Client: What is the target, and where does the binder sit?

Consultant: The target is a cyclic-phosphate processing Receiver domain-containing protein, possibly just one domain of it. The binder, a nanobody, is modelled across a helical surface of tyrosines and charged residues, and an adjoining polar loop. All structures and outcomes here are computed rather than measured, and real binding may differ.

Client: Here are the sequences, each numbered sequentially rather than by an antibody scheme.

Target: MIMGYQLFLDDIRYPSKYYSTEMVLCRSYDEAVKYVEEHGIPEFISFDHDLGDTSDNEKTGYSFAKFLIDYMIDNGISTEFKYNIHSSNPVGADNIDSYLKAGFKYLRENM

Starting binder: QVQLVESGGGLVQAGGSLRLSCAASRSGVSFLIVGWYRQAPGKQRELVADILKDGRTEYADSVKGRFTIARDNAKNTAYLQMNSLKPEDTAVYYCNAVLTSGELTMLWGQGTQVTVSS

Computed backbone of the complex, before any changes:
Amino acid sequence: MIMGYQLFLDDIRYPSKYYSTEMVLCRSYDEAVKYVEEHGIPEFISFDHDLGDTSDNEKTGYSFAKFLIDYMIDNGISTEFKYNIHSSNPVGADNIDSYLKAGFKYLRENM
Amino acid sequence: QVQLVESGGGLVQAGGSLRLSCAASRSGVSFLIVGWYRQAPGKQRELVADILKDGRTEYADSVKGRFTIARDNAKNTAYLQMNSLKPEDTAVYYCNAVLTSGELTMLWGQGTQVTVSS
């Protein structure tokens, strides 16, 4: 278990473009999910939306936001993580932001 | 006070179909995101499907091709058409939605039982 970490989710870009701190880099939805399952909820997450998944069941940064809220509900975690969305997809960014805000409110009110 | 009203569950034979509905209990709210999770006895809750305001959908791998999610924004209602049902689809199905009436609110339905007999 890593004690406190920052996660950067992007299929192409590097955290150093946006942040001066060391971050865990995940290149896909599956990689990010695996990391959280092994290491817990990070203190900070920088999301991209479009992750280059060409499958029929595309996974995105929004998919990861849903996973995170579900994980927090299932494990009784009410401590909110900080986040930024570095995506150039405005619809995707809005979907991530909206889901996380609603999810955090739910956790505060119900846990 | 907004609630999610679920309907359409029940008992069906394998190979059959059911259609679940999830509606907001009053006007003046809009679904931003709506979908279904399911939980079988002794198992973790899993996402089945959701649909966003812009029509984008996501499905669990286990249901893709058999289940179809749709929304009717005029009725503030979402539908899950479940075809080719299998005994492993047996679970309580919970509607989950993010609604807006100025402030974002996440709600869960009380759940509806779906039982698929062999």

How do they meet?

Consultant: Binder M106 lies against target Y99, A102, G103 and Y106, while binder I33 and L52 touch target Y62. Binder D50 and E58 form salt bridges with target K66, as binder E103 does with target K105.

Client: Each round mutates the parent sequence, the best binder so far. What does I33A+L104V do?

Consultant: It is computed to be strongly favorable and becomes the parent sequence. In CDR1, alanine gives up target Y99 and only grazes Y62. In CDR3, valine rests against target K101 and A102, where leucine met S98 and made a backbone hydrogen bond to K105. Binder L47 also gains contact with target K66. Smaller side chains may improve the seating, but neither mutation is isolated.

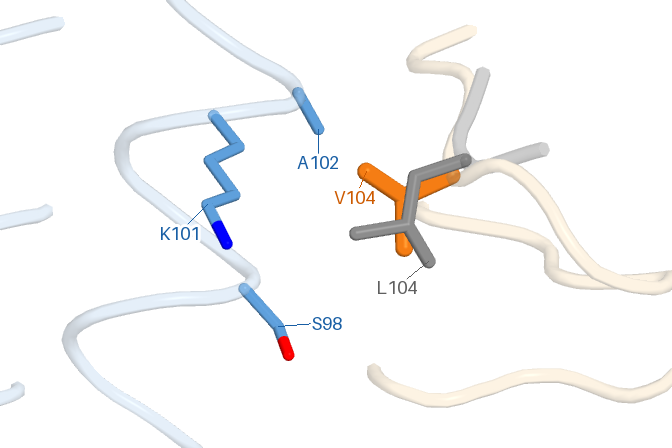
L104V beside target S98, K101 and A102, with the old side chain gray, the new one orange and the target blue. Only one of the repeated predictions is pictured each time, with dashes for its possible hydrogen bonds; the description keeps to bonds found in a majority of the models.

Client: What about A33G+E58R?

Consultant: The pair is computed to be strongly unfavorable, and the binder cannot be placed reliably. Binder E58 pairs with target K59 and K66, so arginine there plausibly brings repulsion. Glycine may also loosen CDR1.

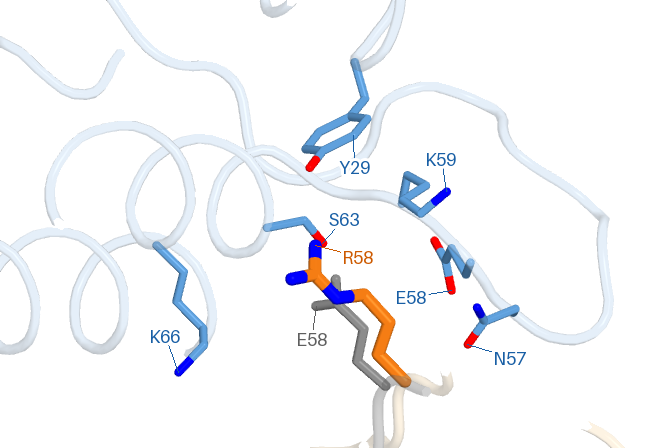
E58R near target K59, S63 and K66.

Client: And K53N+E58N?

Consultant: This is computed to be favorable, and both mutations carry forward. In CDR2, N53 hydrogen-bonds to target N95, where lysine had no steady partner. Binder N58 trades the salt bridges for hydrogen bonds to target N57, K59 and the backbone of target E58. Framework Y37 gains a hydrogen bond to target K66. Neutral amides seem to suit these polar surroundings.

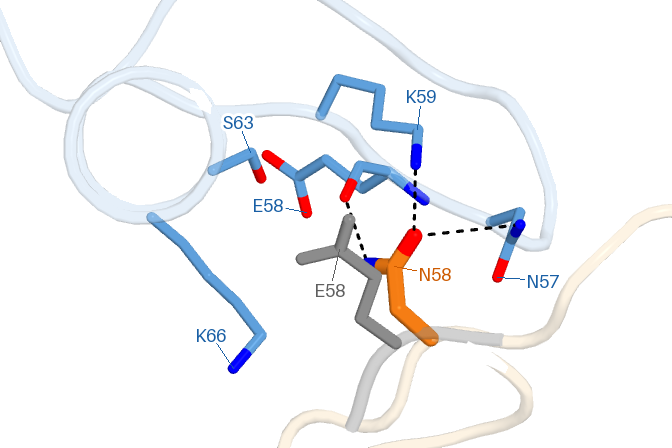
E58N among target N57, E58, K59 and K66.

Client: How does L52Y+T105S fare?

Consultant: Its computed effect is strongly unfavorable. Tyrosine keeps leucine's contact with target Y62 and adds a hydrogen bond to T60, while serine bonds to target K105 as threonine does. These contacts do not explain the decline.

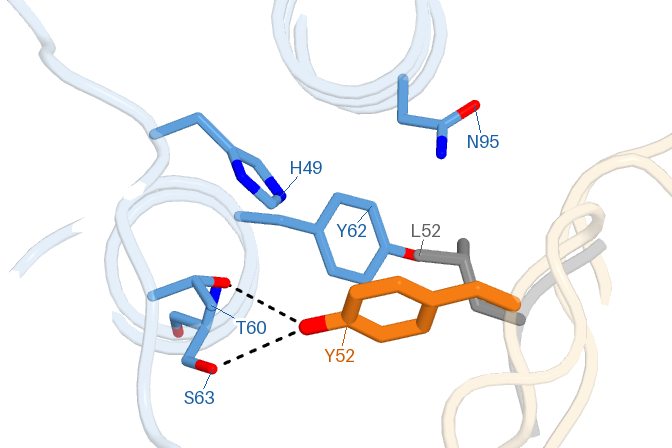
L52Y near target T60, Y62 and N95.

Client: What happens with Y59L+M106E?

Consultant: It is computed to be highly unfavorable, with no dependable binding geometry. Binder Y59 holds target N57 through its backbone, which leucine could also do. Glutamate puts a charge into methionine's largely nonpolar site, a plausible cost, though not an isolated one.

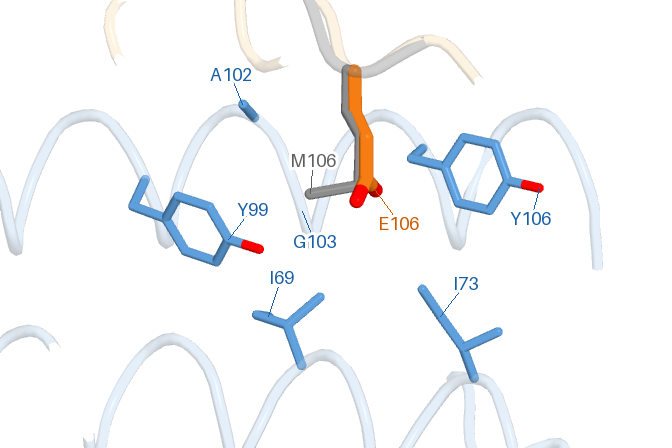
M106E overlaid on the earlier pose, near target Y99, A102 and Y106.

Client: And L32Q+E103D?

Consultant: That round is computed to be unfavorable. Glutamine hydrogen-bonds to target N95 and leans on S98, both of which leucine only brushes. Aspartate keeps the salt bridge to target K105, but binder Y37 loses its bond to target K66. A new local contact need not improve the whole interface.

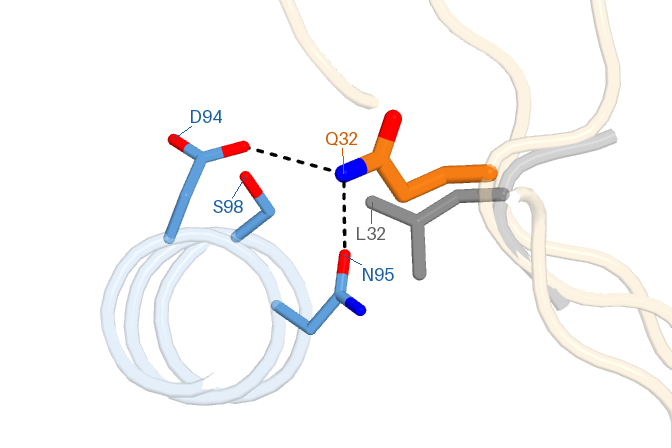
L32Q beside target D94, N95 and S98.

Client: What does Y59W do alone?

Consultant: Tryptophan is computed to be favorable and joins the parent sequence. It retains the backbone hydrogen bond to target N57 and now lies against D56 and N57, suggesting that the broader ring covers this loop better. Binder R56 and K64 gain salt bridges to target E58 and D56 respectively, although binder N58 loses its bond to target K59.

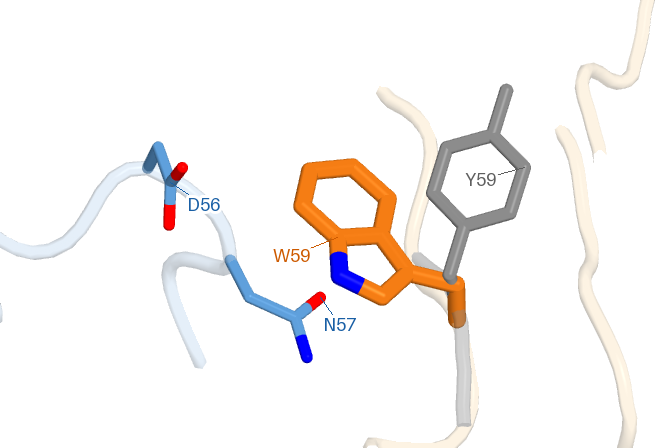
Y59W beside target D56 and N57.

Client: How about D50F+M106S?

Consultant: Together they are computed to be strongly unfavorable, leaving the placement uncertain. Phenylalanine cannot replace the salt bridge to target K66, and serine is probably too short and polar for methionine's site. Either could be responsible.

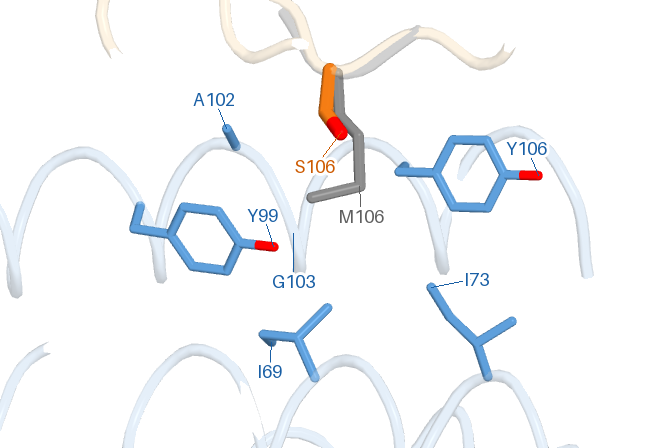
M106S overlaid on the earlier pose, near target Y99, A102 and Y106.

Client: And L52M+E103Y?

Consultant: The computed result is very unfavorable, with no trustworthy complex. Tyrosine removes the charge that pairs with target K105, and flexible methionine may fit target Y62 less well than leucine.

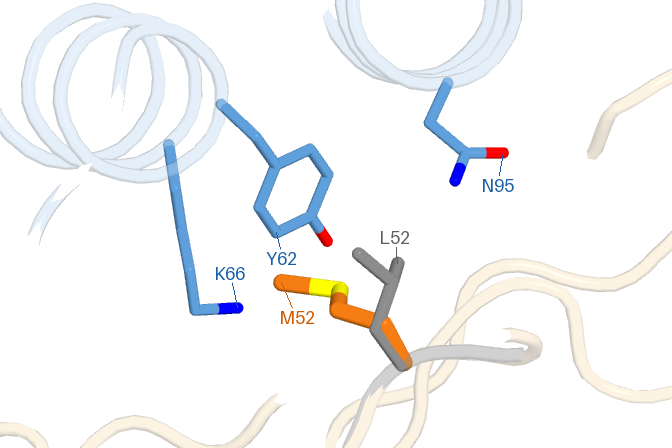
L52M overlaid on the earlier pose, near target Y62, K66 and N95.

Client: What of L32I+L52I?

Consultant: It is computed to be about neutral, so the parent sequence stays. Binder I32 sits more fully against target S98, and binder I52 preserves the contact with target Y62. Both swaps keep size and hydrophobicity, which may explain the tolerance.

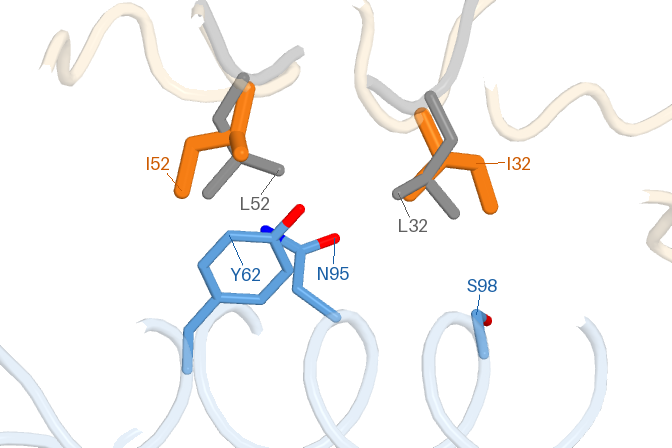
L32I and L52I with target Y62, N95 and S98.

Client: What comes of N58S+W59E?

Consultant: This pair is computed to be strongly unfavorable. Serine loses asparagine's hydrogen bonds to the target loop. Glutamate keeps the backbone bond to target N57 but lacks the ring's packing, and may repel target D56. The bridge from binder R56 to target E58 also disappears.

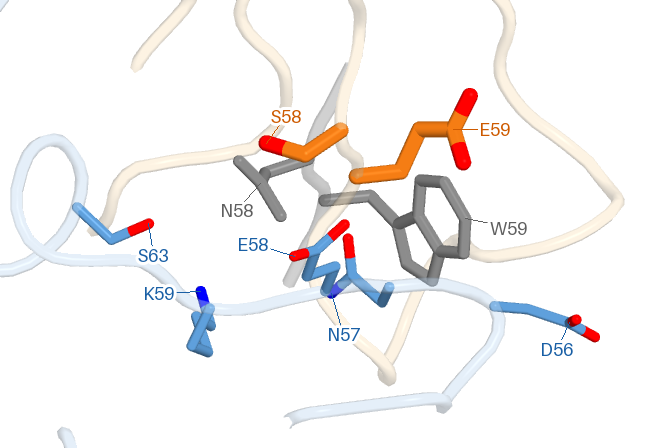
N58S and W59E near target D56, N57 and E58.

Client: And L32P+N96V?

Consultant: They are computed to be highly unfavorable. Proline only skims target N95, and valine loses asparagine's faint contacts with target K66 and Y99. Binder Y37 also loses its bond to target K66. Since both original residues hardly meet the target, altered loop shape is a possible cause.

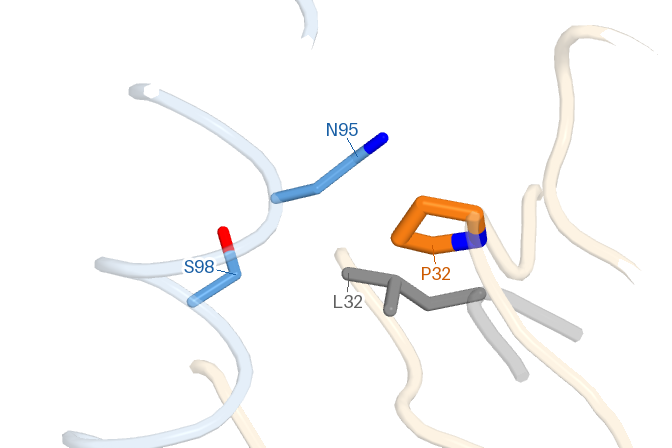
L32P near target N95 and S98.

Client: How does N53S+W59T turn out?

Consultant: Its computed effect is strongly unfavorable. Serine loses the hydrogen bond to target N95, and threonine retains only the backbone bond to target N57. Both side chains may be too short to replace what the parent sequence offers.

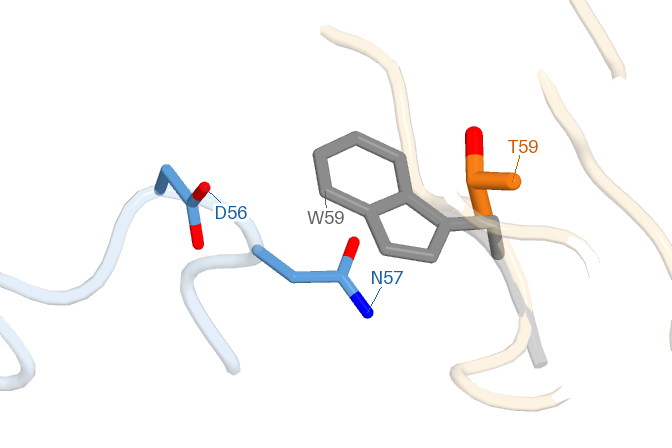
W59T beside target D56 and N57.

Client: What about L52I+M106F?

Consultant: That combination is computed to be unfavorable. Isoleucine still meets target Y62, and phenylalanine keeps methionine's partners while also reaching target I69. However, binder K64 loses its bridge to target D56, and binder T105 its bond to target K105. The rigid ring may shift the binder.

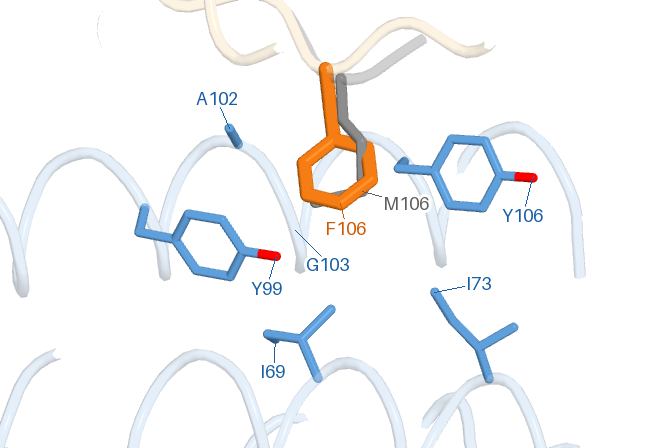
M106F among target I69, Y99, A102 and Y106.

Client: And W59Y+M106F?

Consultant: It is computed to be strongly unfavorable, and no clear docking arrangement emerges. Reverting to tyrosine undoes an earlier gain at target D56 and N57, perhaps compounding a poorer fit of phenylalanine.

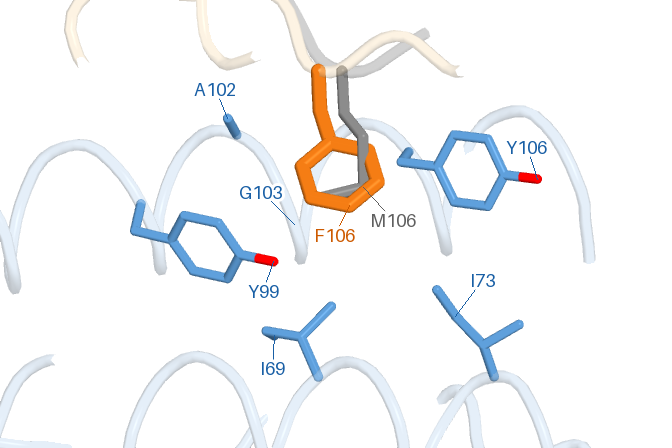
M106F near target Y99, G103 and Y106.

Client: What does A33W+M106I give?

Consultant: A very unfavorable computed result, without a reliable placement. Tryptophan may crowd target Y62, which alanine just grazes, and branched isoleucine may not follow methionine's path along the target helix.

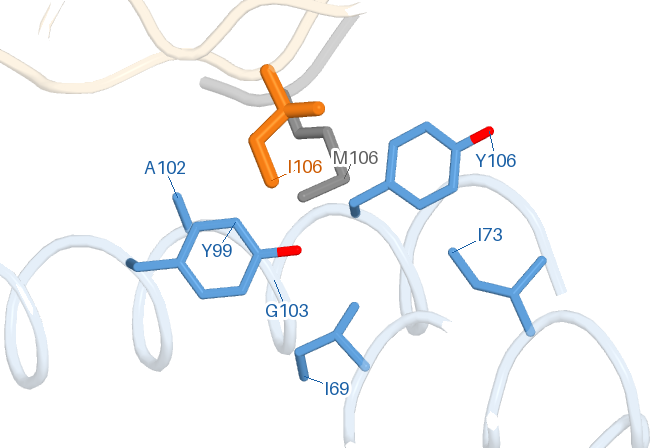
M106I near target Y99, A102 and Y106.

Client: And D50S+E103W?

Consultant: This is computed to be strongly unfavorable, and the complex is uncertain. The mutations remove the acids that pair with target K66 and K105, so lost charge pairing is a likely reason.

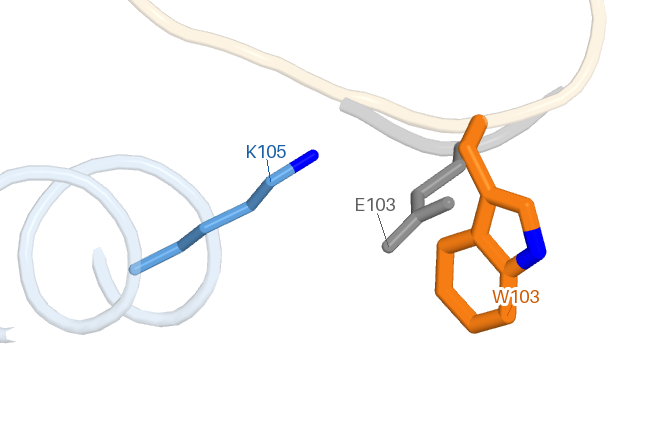
E103W overlaid on the earlier pose, beside target K105.

Client: What about D50I by itself?

Consultant: Alone, it is computed to be strongly unfavorable, with no well-defined placement. This isolates binder D50 and suggests that target K66 needs an acidic partner, consistent with the phenylalanine and serine rounds.

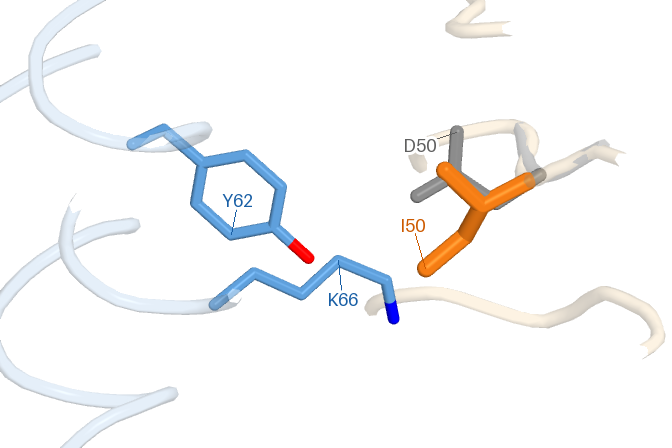
D50I overlaid on the earlier pose, near target Y62 and K66.

Client: And M106R?

Consultant: Arginine is computed to be highly unfavorable, leaving the binder's position unresolved. This mutation isolates binder M106. Its site around target Y99, A102, G103 and Y106 probably tolerates charge poorly, as the glutamate round also suggests.

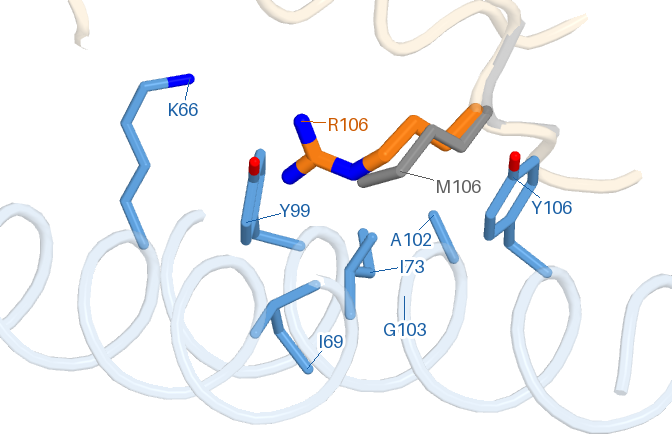
M106R overlaid on the earlier pose, near target I69, Y99 and Y106.

Client: Which design is best overall?

Consultant: The one carrying I33A+K53N+E58N+Y59W+L104V. It is computed to be far more favorable than the start, and its interface is confidently predicted.

Final binder: QVQLVESGGGLVQAGGSLRLSCAASRSGVSFLAVGWYRQAPGKQRELVADILNDGRTNWADSVKGRFTIARDNAKNTAYLQMNSLKPEDTAVYYCNAVLTSGEVTMLWGQGTQVTVSS

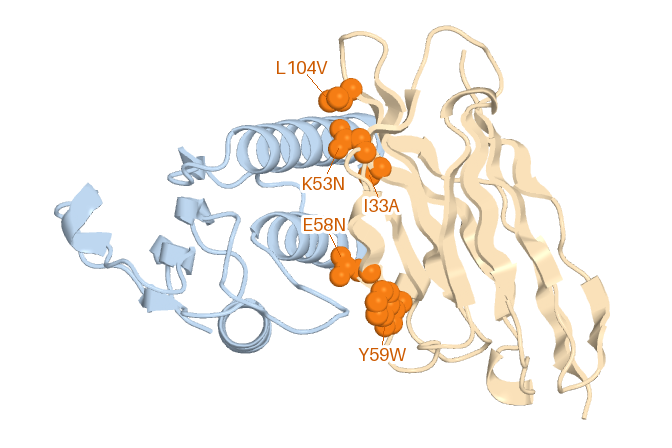
The final complex, with the target pale blue, the binder pale orange and side chains that differ from the start as orange spheres.

Client: So what does this target want from a binder?

Consultant: The predictions favor an acid at binder position 50 for target K66, flexible nonpolar methionine at 106 against target Y99 and Y106, and tryptophan at 59 over target D56 and N57. Single mutations support these choices.

Evidence from paired mutations is less specific. In the binder it favors small alanine at 33, compact valine at 104, hydrogen-bonding asparagines at 53 and 58, leucine or isoleucine at 52 for target Y62, and glutamate at 103 for target K105. Framework residues Y37, R45, L47, K64 and W108 also make modelled contacts, but are untested.

The predictions argue against removing those acids, placing charge at binder 106, putting arginine at binder 58 near the target's lysines, or shrinking the side chains that hold the target loop. They also disfavor gaining a local contact at the expense of established ones elsewhere.